User: Which surface of the DNA repair protein methylated-DNA--protein-cysteine methyltransferase does this nanobody cover?

Target: MNTQTEFSQEVLKLIKSIPRGKVITYGDIARLAGHPHGARGVGWLLHSCTKSHNLPWQRVLKSRGALSFPANSHHYLLQKELLEKEDIIIINGHVDLKKYSWDGEP

Starting nanobody: QVQLVESGGGLVQPGGSLRLSCAASGFLLSGYIMIWVRQAPGKGPEWIAYIDPNGKIERDDSTKGRFTISRDNAKNTLYLQMTSLKPEDTALYYCAREEYGFPMLFYRGPGTQVTVSS

Modelled complex:
Amino acid sequence: MNTQTEFSQEVLKLIKSIPRGKVITYGDIARLAGHPHGARGVGWLLHSCTKSHNLPWQRVLKSRGALSFPANSHHYLLQKELLEKEDIIIINGHVDLKKYSWDGEP
Amino acid sequence: QVQLVESGGGLVQPGGSLRLSCAASGFLLSGYIMIWVRQAPGKGPEWIAYIDPNGKIERDDSTKGRFTISRDNAKNTLYLQMTSLKPEDTALYYCAREEYGFPMLFYRGPGTQVTVSS
Repeated sequence: MNTQTEFSQEVLKLIKSIPRGKVITYGDIARLAGHPHGARGVGWLLHSCTKSHNLPWQRVLKSRGALSFPANSHHYLLQKELLEKEDIIIINGHVDLKKYSWDGEP
Repeated sequence: QVQLVESGGGLVQPGGSLRLSCAASGFLLSGYIMIWVRQAPGKGPEWIAYIDPNGKIERDDSTKGRFTISRDNAKNTLYLQMTSLKPEDTALYYCAREEYGFPMLFYRGPGTQVTVSS
């Protein structure tokens, strides 16, 4: 894949495209965007761009389906609430990726 | 109090070199994933490189090995060595700390400006 600017653009496009009721991991977004070691870059983009781009940040999870924030923190509870409103079941801080994972296809 | 302060930016001619520093206080940077990121006006943020507590380094291919991340644990300071600078490297450069494996949680400094121009 090409420049970091193209990575950032592809990551934002992918995140905006995650369907309601589906989730994906930071690592899988980075891989789909052409940079399999760029999961931290995905995290930075979510940190930096969610508000300005109205990104569905709740749909991006850590490995094995873990929510993105420390348990019972404010952002953890918000992520949990938003995902539950999308009819996603969360058990012990994890989403079942076999059931809810998005493969990056429209 | 956790603090990151970047320095070493400035105006440099194309082909030049700069070494950016990121002084950390309130925590030991050797215990965290530390990241360099840049953002030019009108562009999205771009990660450059990170170093983990074990010293493992990952770099974005877009800088083609011109930029090298390192750290000095005794001085609690992170570095970015930049060489062969180009006008497109003009940006505000930040260091950031990832919080305990939570990729969306970053503590970051105010940044240092790098301007590459004749």

Model: It covers a largely helical patch around target Arg40, Trp44 and His47, plus loop residues including Lys62 and Phe69, using both CDRs and framework. Numbering is sequential along each chain, not an antibody scheme. All structures and binding effects here are computed, with none tested experimentally.

User: In CDR3, Glu98 forms a salt bridge with target Arg40. How does E98R stack up against the starting baseline?

Model: Behind it in predicted binding. No reliable pose emerges, plausibly because an attractive charge pair becomes a repulsive one.

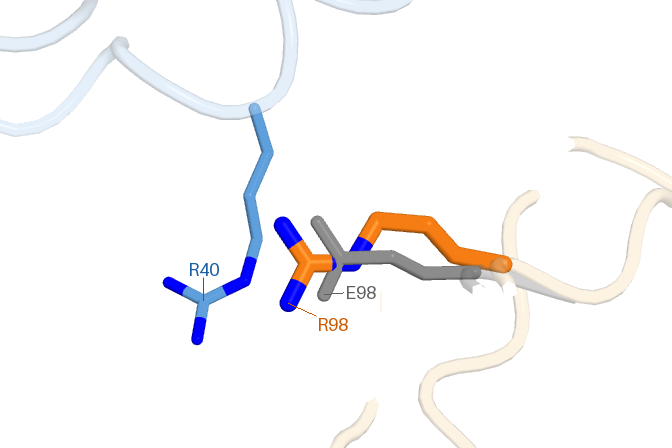
E98R beside target Arg40, with the old side chain gray, the new one orange and target residues blue. In every panel, a dashed line is a polar contact in that particular model; some don't hold up in repeat predictions, and the text doesn't count them.

User: CDR3's Phe102 rests against target Lys62, Ser68, Phe69 and Pro70. I need at least baseline binding. Does F102K clear that bar?

Model: Yes, it is predicted to roughly match the baseline, which stays unchanged. Lysine keeps only the Phe69 and Pro70 contacts, suggesting the ring is dispensable.

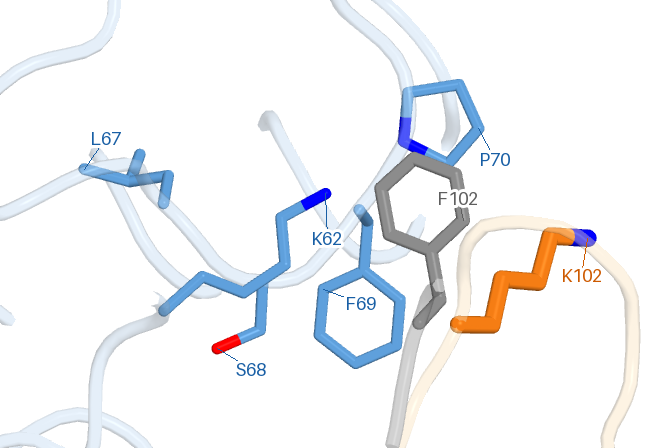
F102K with target Lys62, Ser68, Phe69 and Pro70.

User: Would F102S, at that same loop contact, destabilise the complex?

Model: No, the models favor a more stable complex, so F102S joins the baseline. Serine hydrogen-bonds to the backbone of target Ser68. A small polar group may suit this spot better than bulk.

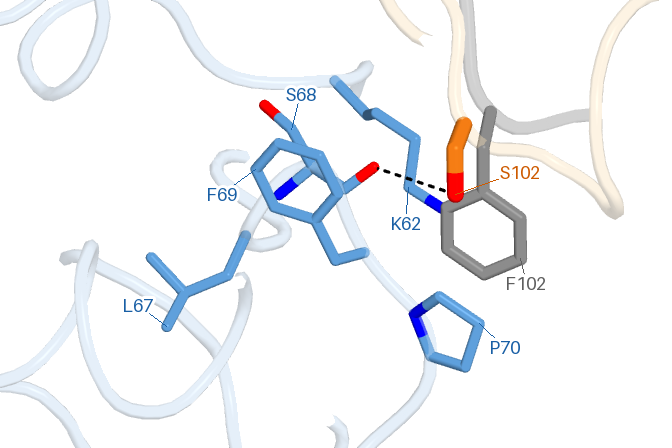
F102S with target Lys62, Ser68, Phe69 and Pro70.

User: Phe106 in CDR3 lies against target Trp44 and His47. How does F106L compare?

Model: Its predicted binding trails the baseline. Leucine touches Trp44 but loses His47, perhaps because it lacks a broad, flat face to span both.

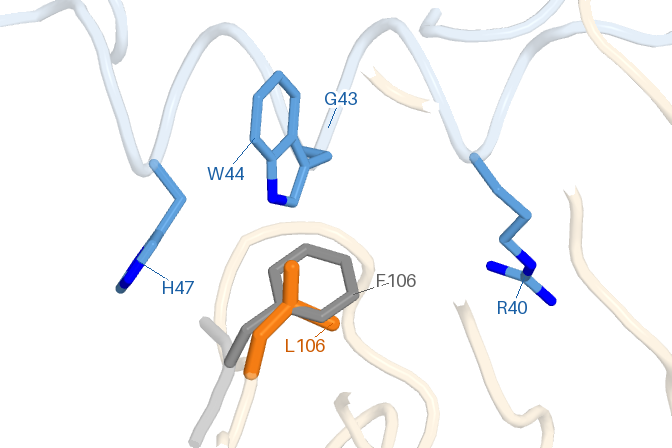
F106L with target Arg40, Trp44 and His47.

User: CDR1's Ile35 grazes target Arg40, the salt-bridge partner of binder Glu98. Is a mutant with I35G and E98Y at least as good as the baseline?

Model: No, it is predicted to fall short. Glycine makes no lasting contact, while tyrosine leans on Arg40 and hydrogen-bonds to its backbone. Losing the charge pair may hurt, but either mutation could be responsible.

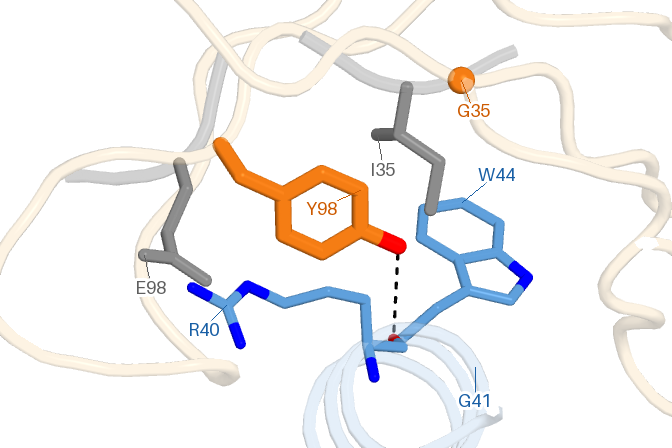
I35G and E98Y with target Arg40, Gly41 and Trp44.

User: Would F106H, changing the ring that meets target Trp44 and His47, destabilise the complex?

Model: Yes, that is the prediction. Histidine retains only Trp44, so a smaller, more polar ring seems insufficient.

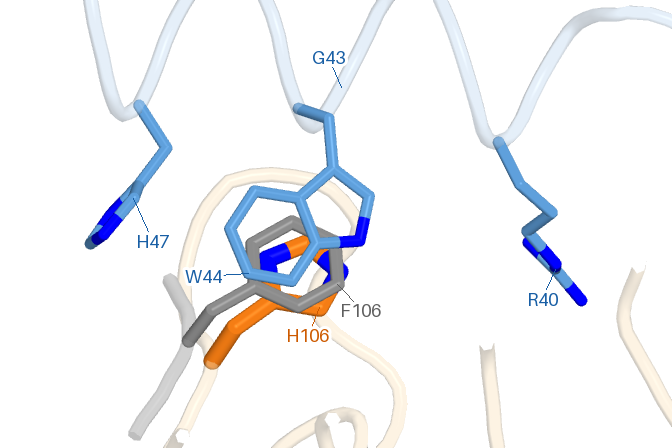
F106H with target Arg40, Trp44 and His47.

User: Where does F106P, replacing that same ring, stand against the baseline?

Model: Far behind in predicted binding, with no dependable pose. Proline removes the aromatic surface and constrains the backbone, possibly distorting CDR3.

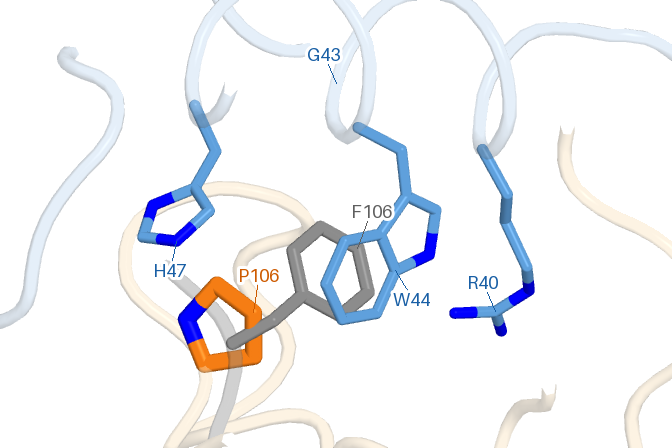
F106P with target Arg40, Trp44 and His47.

User: I35D and F106I together alter the light touch on target Arg40 and the packing against target Trp44 and His47. Does this mutant meet the bar?

Model: No, it is predicted to miss by a wide margin. It cannot be placed confidently, so contacts cannot explain the loss or separate the mutations.

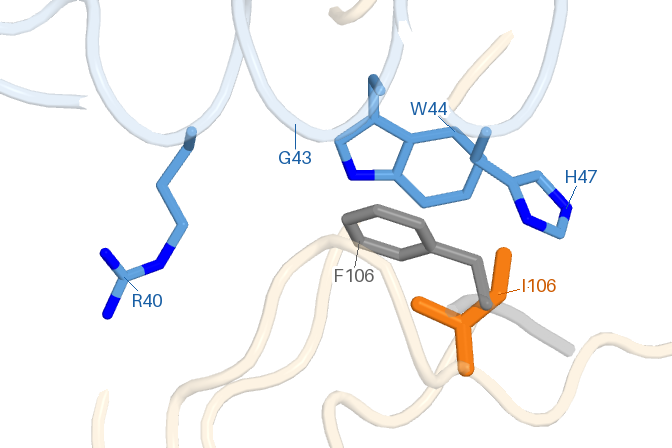
F106I with target Arg40, Trp44 and His47.

User: CDR3's Pro103 sits against target Tyr26 and Lys62. Would you expect P103Y to destabilise the complex?

Model: No, the predicted complex is much more stable, and P103Y is carried forward. Tyrosine keeps both contacts, reaches target Ala39 and Arg40, and hydrogen-bonds to that arginine. Its long ring and polar tip probably engage surface that proline cannot reach.

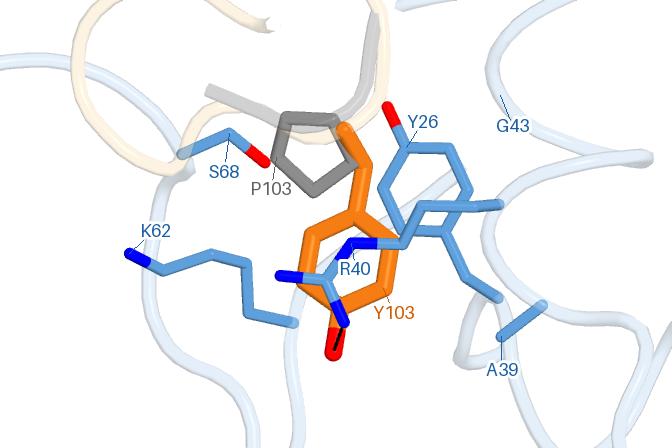
P103Y with target Tyr26, Ala39, Arg40 and Lys62.

User: CDR1's Ile33 touches target Arg40, and binder Phe106 meets target Trp44 and His47. How does I33V with F106W stack up?

Model: Ahead in predicted binding, so both enter the baseline. Valine still touches Arg40, while tryptophan spans Arg40, Trp44 and His47. The larger ring is a plausible source of the gain, though neither mutation is assessed alone.

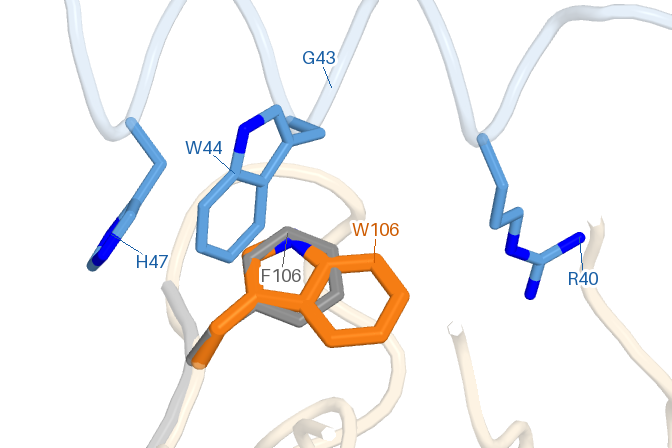
F106W with target Arg40, Trp44 and His47.

User: Binder Tyr103 and Trp106 now both reach target Arg40. Does reverting them, with Y103P and W106F, hold the baseline's level?

Model: No, predicted binding falls far short. Proline touches target Tyr26 and Lys62, and phenylalanine touches target Gly43, Trp44 and His47. Neither reaches Arg40, which supports the idea that surrounding it helps.

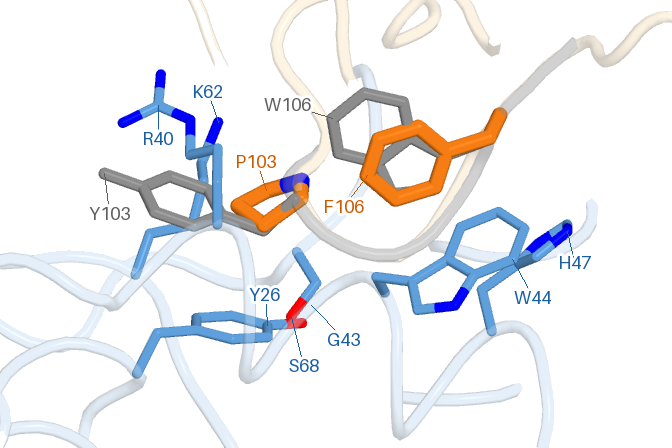
Y103P and W106F with target Tyr26, Arg40, Trp44, His47 and Lys62.

User: Would E98D, shortening the acid paired with target Arg40, destabilise the complex?

Model: Yes, the modelled complex is less stable. Aspartate keeps the salt bridge, but binder Tyr103 loses its hydrogen bond to Arg40. The shorter side chain may hold the arginine in a less useful position.

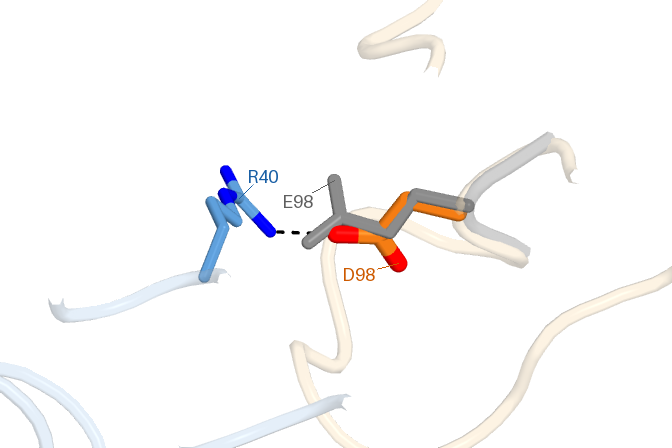
E98D with target Arg40.

User: E98T and W106P replace that acid and the ring lying against target Arg40, Trp44 and His47. Does the pair clear the bar?

Model: No, it is predicted to fall far below, and no trustworthy pose emerges. Losing both charge and aromatic surface is a likely cause, though their shares are unknown.

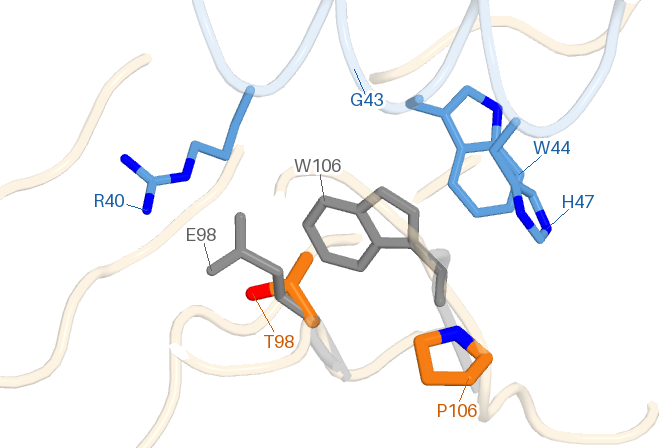
E98T and W106P, laid onto the earlier design's pose, with target Arg40, Trp44 and His47.

User: CDR3's Leu105 nestles against target Phe69 and His75. How does L105N compare with the baseline?

Model: Behind it in predicted binding. Asparagine keeps Phe69 but loses His75. A polar amide probably fits these rings less well than a hydrophobic side chain.

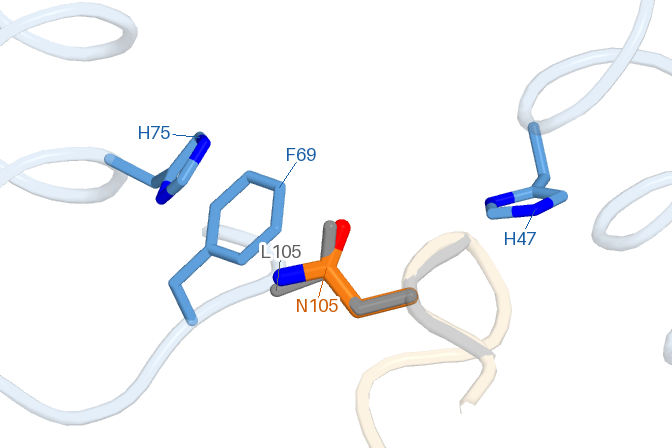
L105N with target His47, Phe69 and His75.

User: CDR2's Glu58 contacts target His37, and binder Ser102 now touches target Phe69. Is E58H with S102W at least as good as the baseline?

Model: No, expected binding is far weaker. Histidine only brushes His37. Tryptophan covers target Ser68, Phe69 and Pro70, but binder Tyr103 loses its hydrogen bond to target Arg40, and binder Leu105 leaves target His75. The added bulk may shift CDR3, although E58H could also contribute.

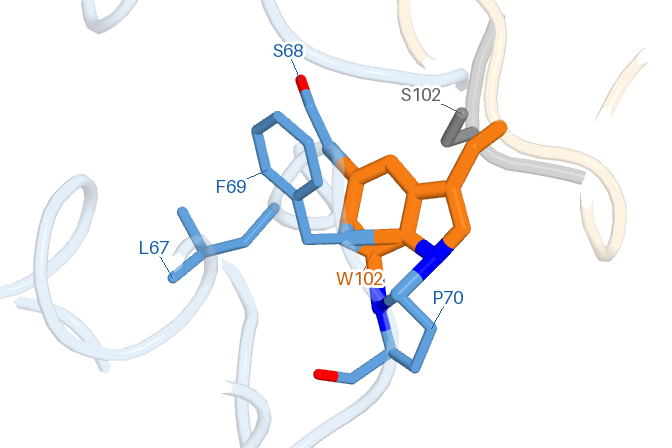
S102W with target Ser68, Phe69 and Pro70.

User: CDR2's Tyr50 lies against target Arg40 and hydrogen-bonds to the target backbone at His37, Ala39 and Arg40. Binder Tyr103 contacts target Tyr26, Ala39, Arg40 and Lys62. Would Y50I with Y103L destabilise the complex?

Model: Yes, the predicted loss is large. Both replacements keep their packing but lose the hydrogen bonds, and binder Trp106 no longer meets Arg40. Hydrophobic contact alone seems inadequate, though the two effects cannot be separated.

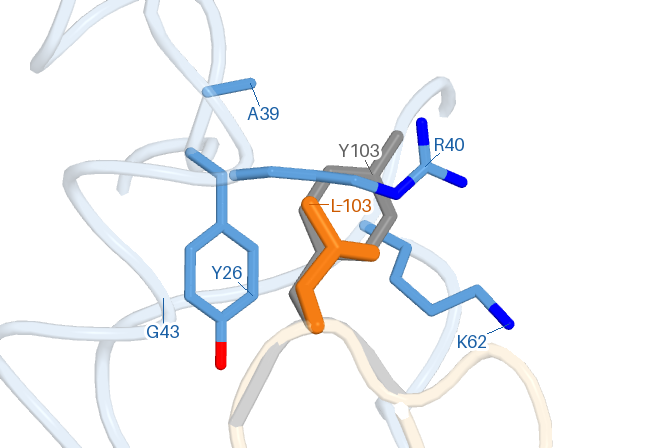
Y103L with target Tyr26, Ala39, Arg40 and Lys62.

User: Which design comes out best overall?

Model: The one carrying I33V, F102S, P103Y and F106W. It is predicted to bind far better than the starting nanobody, and its interface is modelled with confidence.

Final nanobody: QVQLVESGGGLVQPGGSLRLSCAASGFLLSGYVMIWVRQAPGKGPEWIAYIDPNGKIERDDSTKGRFTISRDNAKNTLYLQMTSLKPEDTALYYCAREEYGSYMLWYRGPGTQVTVSS

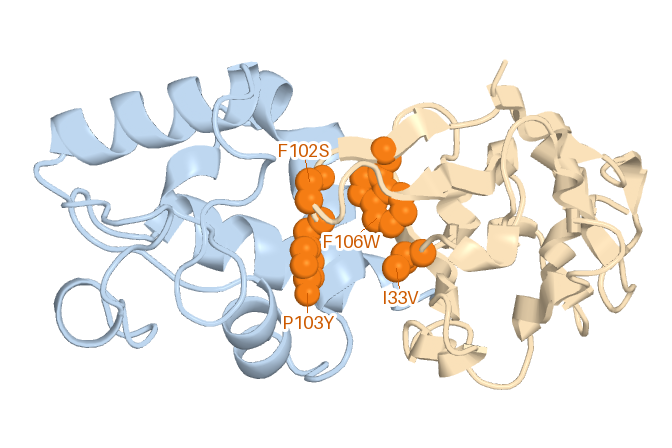
The final complex, with the target pale blue, the binder pale orange and side chains that differ from the start as orange spheres.

User: What does this target want from a binder?

Model: The predictions favor surrounding target Arg40 with an acid and aromatic rings. On the binder, that means glutamate at 98 for charge and reach, hydrogen-bonding tyrosines at 103 and probably 50, and a large aromatic at 106 that also covers target Trp44 and His47. Tryptophan does best there, in company with valine at 33.

Near target Phe69, they favor a small serine at binder position 102 and a hydrophobic leucine at 105. Binder Met104 and framework residues such as Val37 and Trp47 add packing, though no mutant probes them.

They disfavor reversing the charge or shortening the acid at 98, putting smaller side chains or especially proline at 106, and placing a polar amide at 105. Tryptophan at 102 and aliphatic replacements for the two tyrosines also look unfavorable, on evidence from paired mutations only.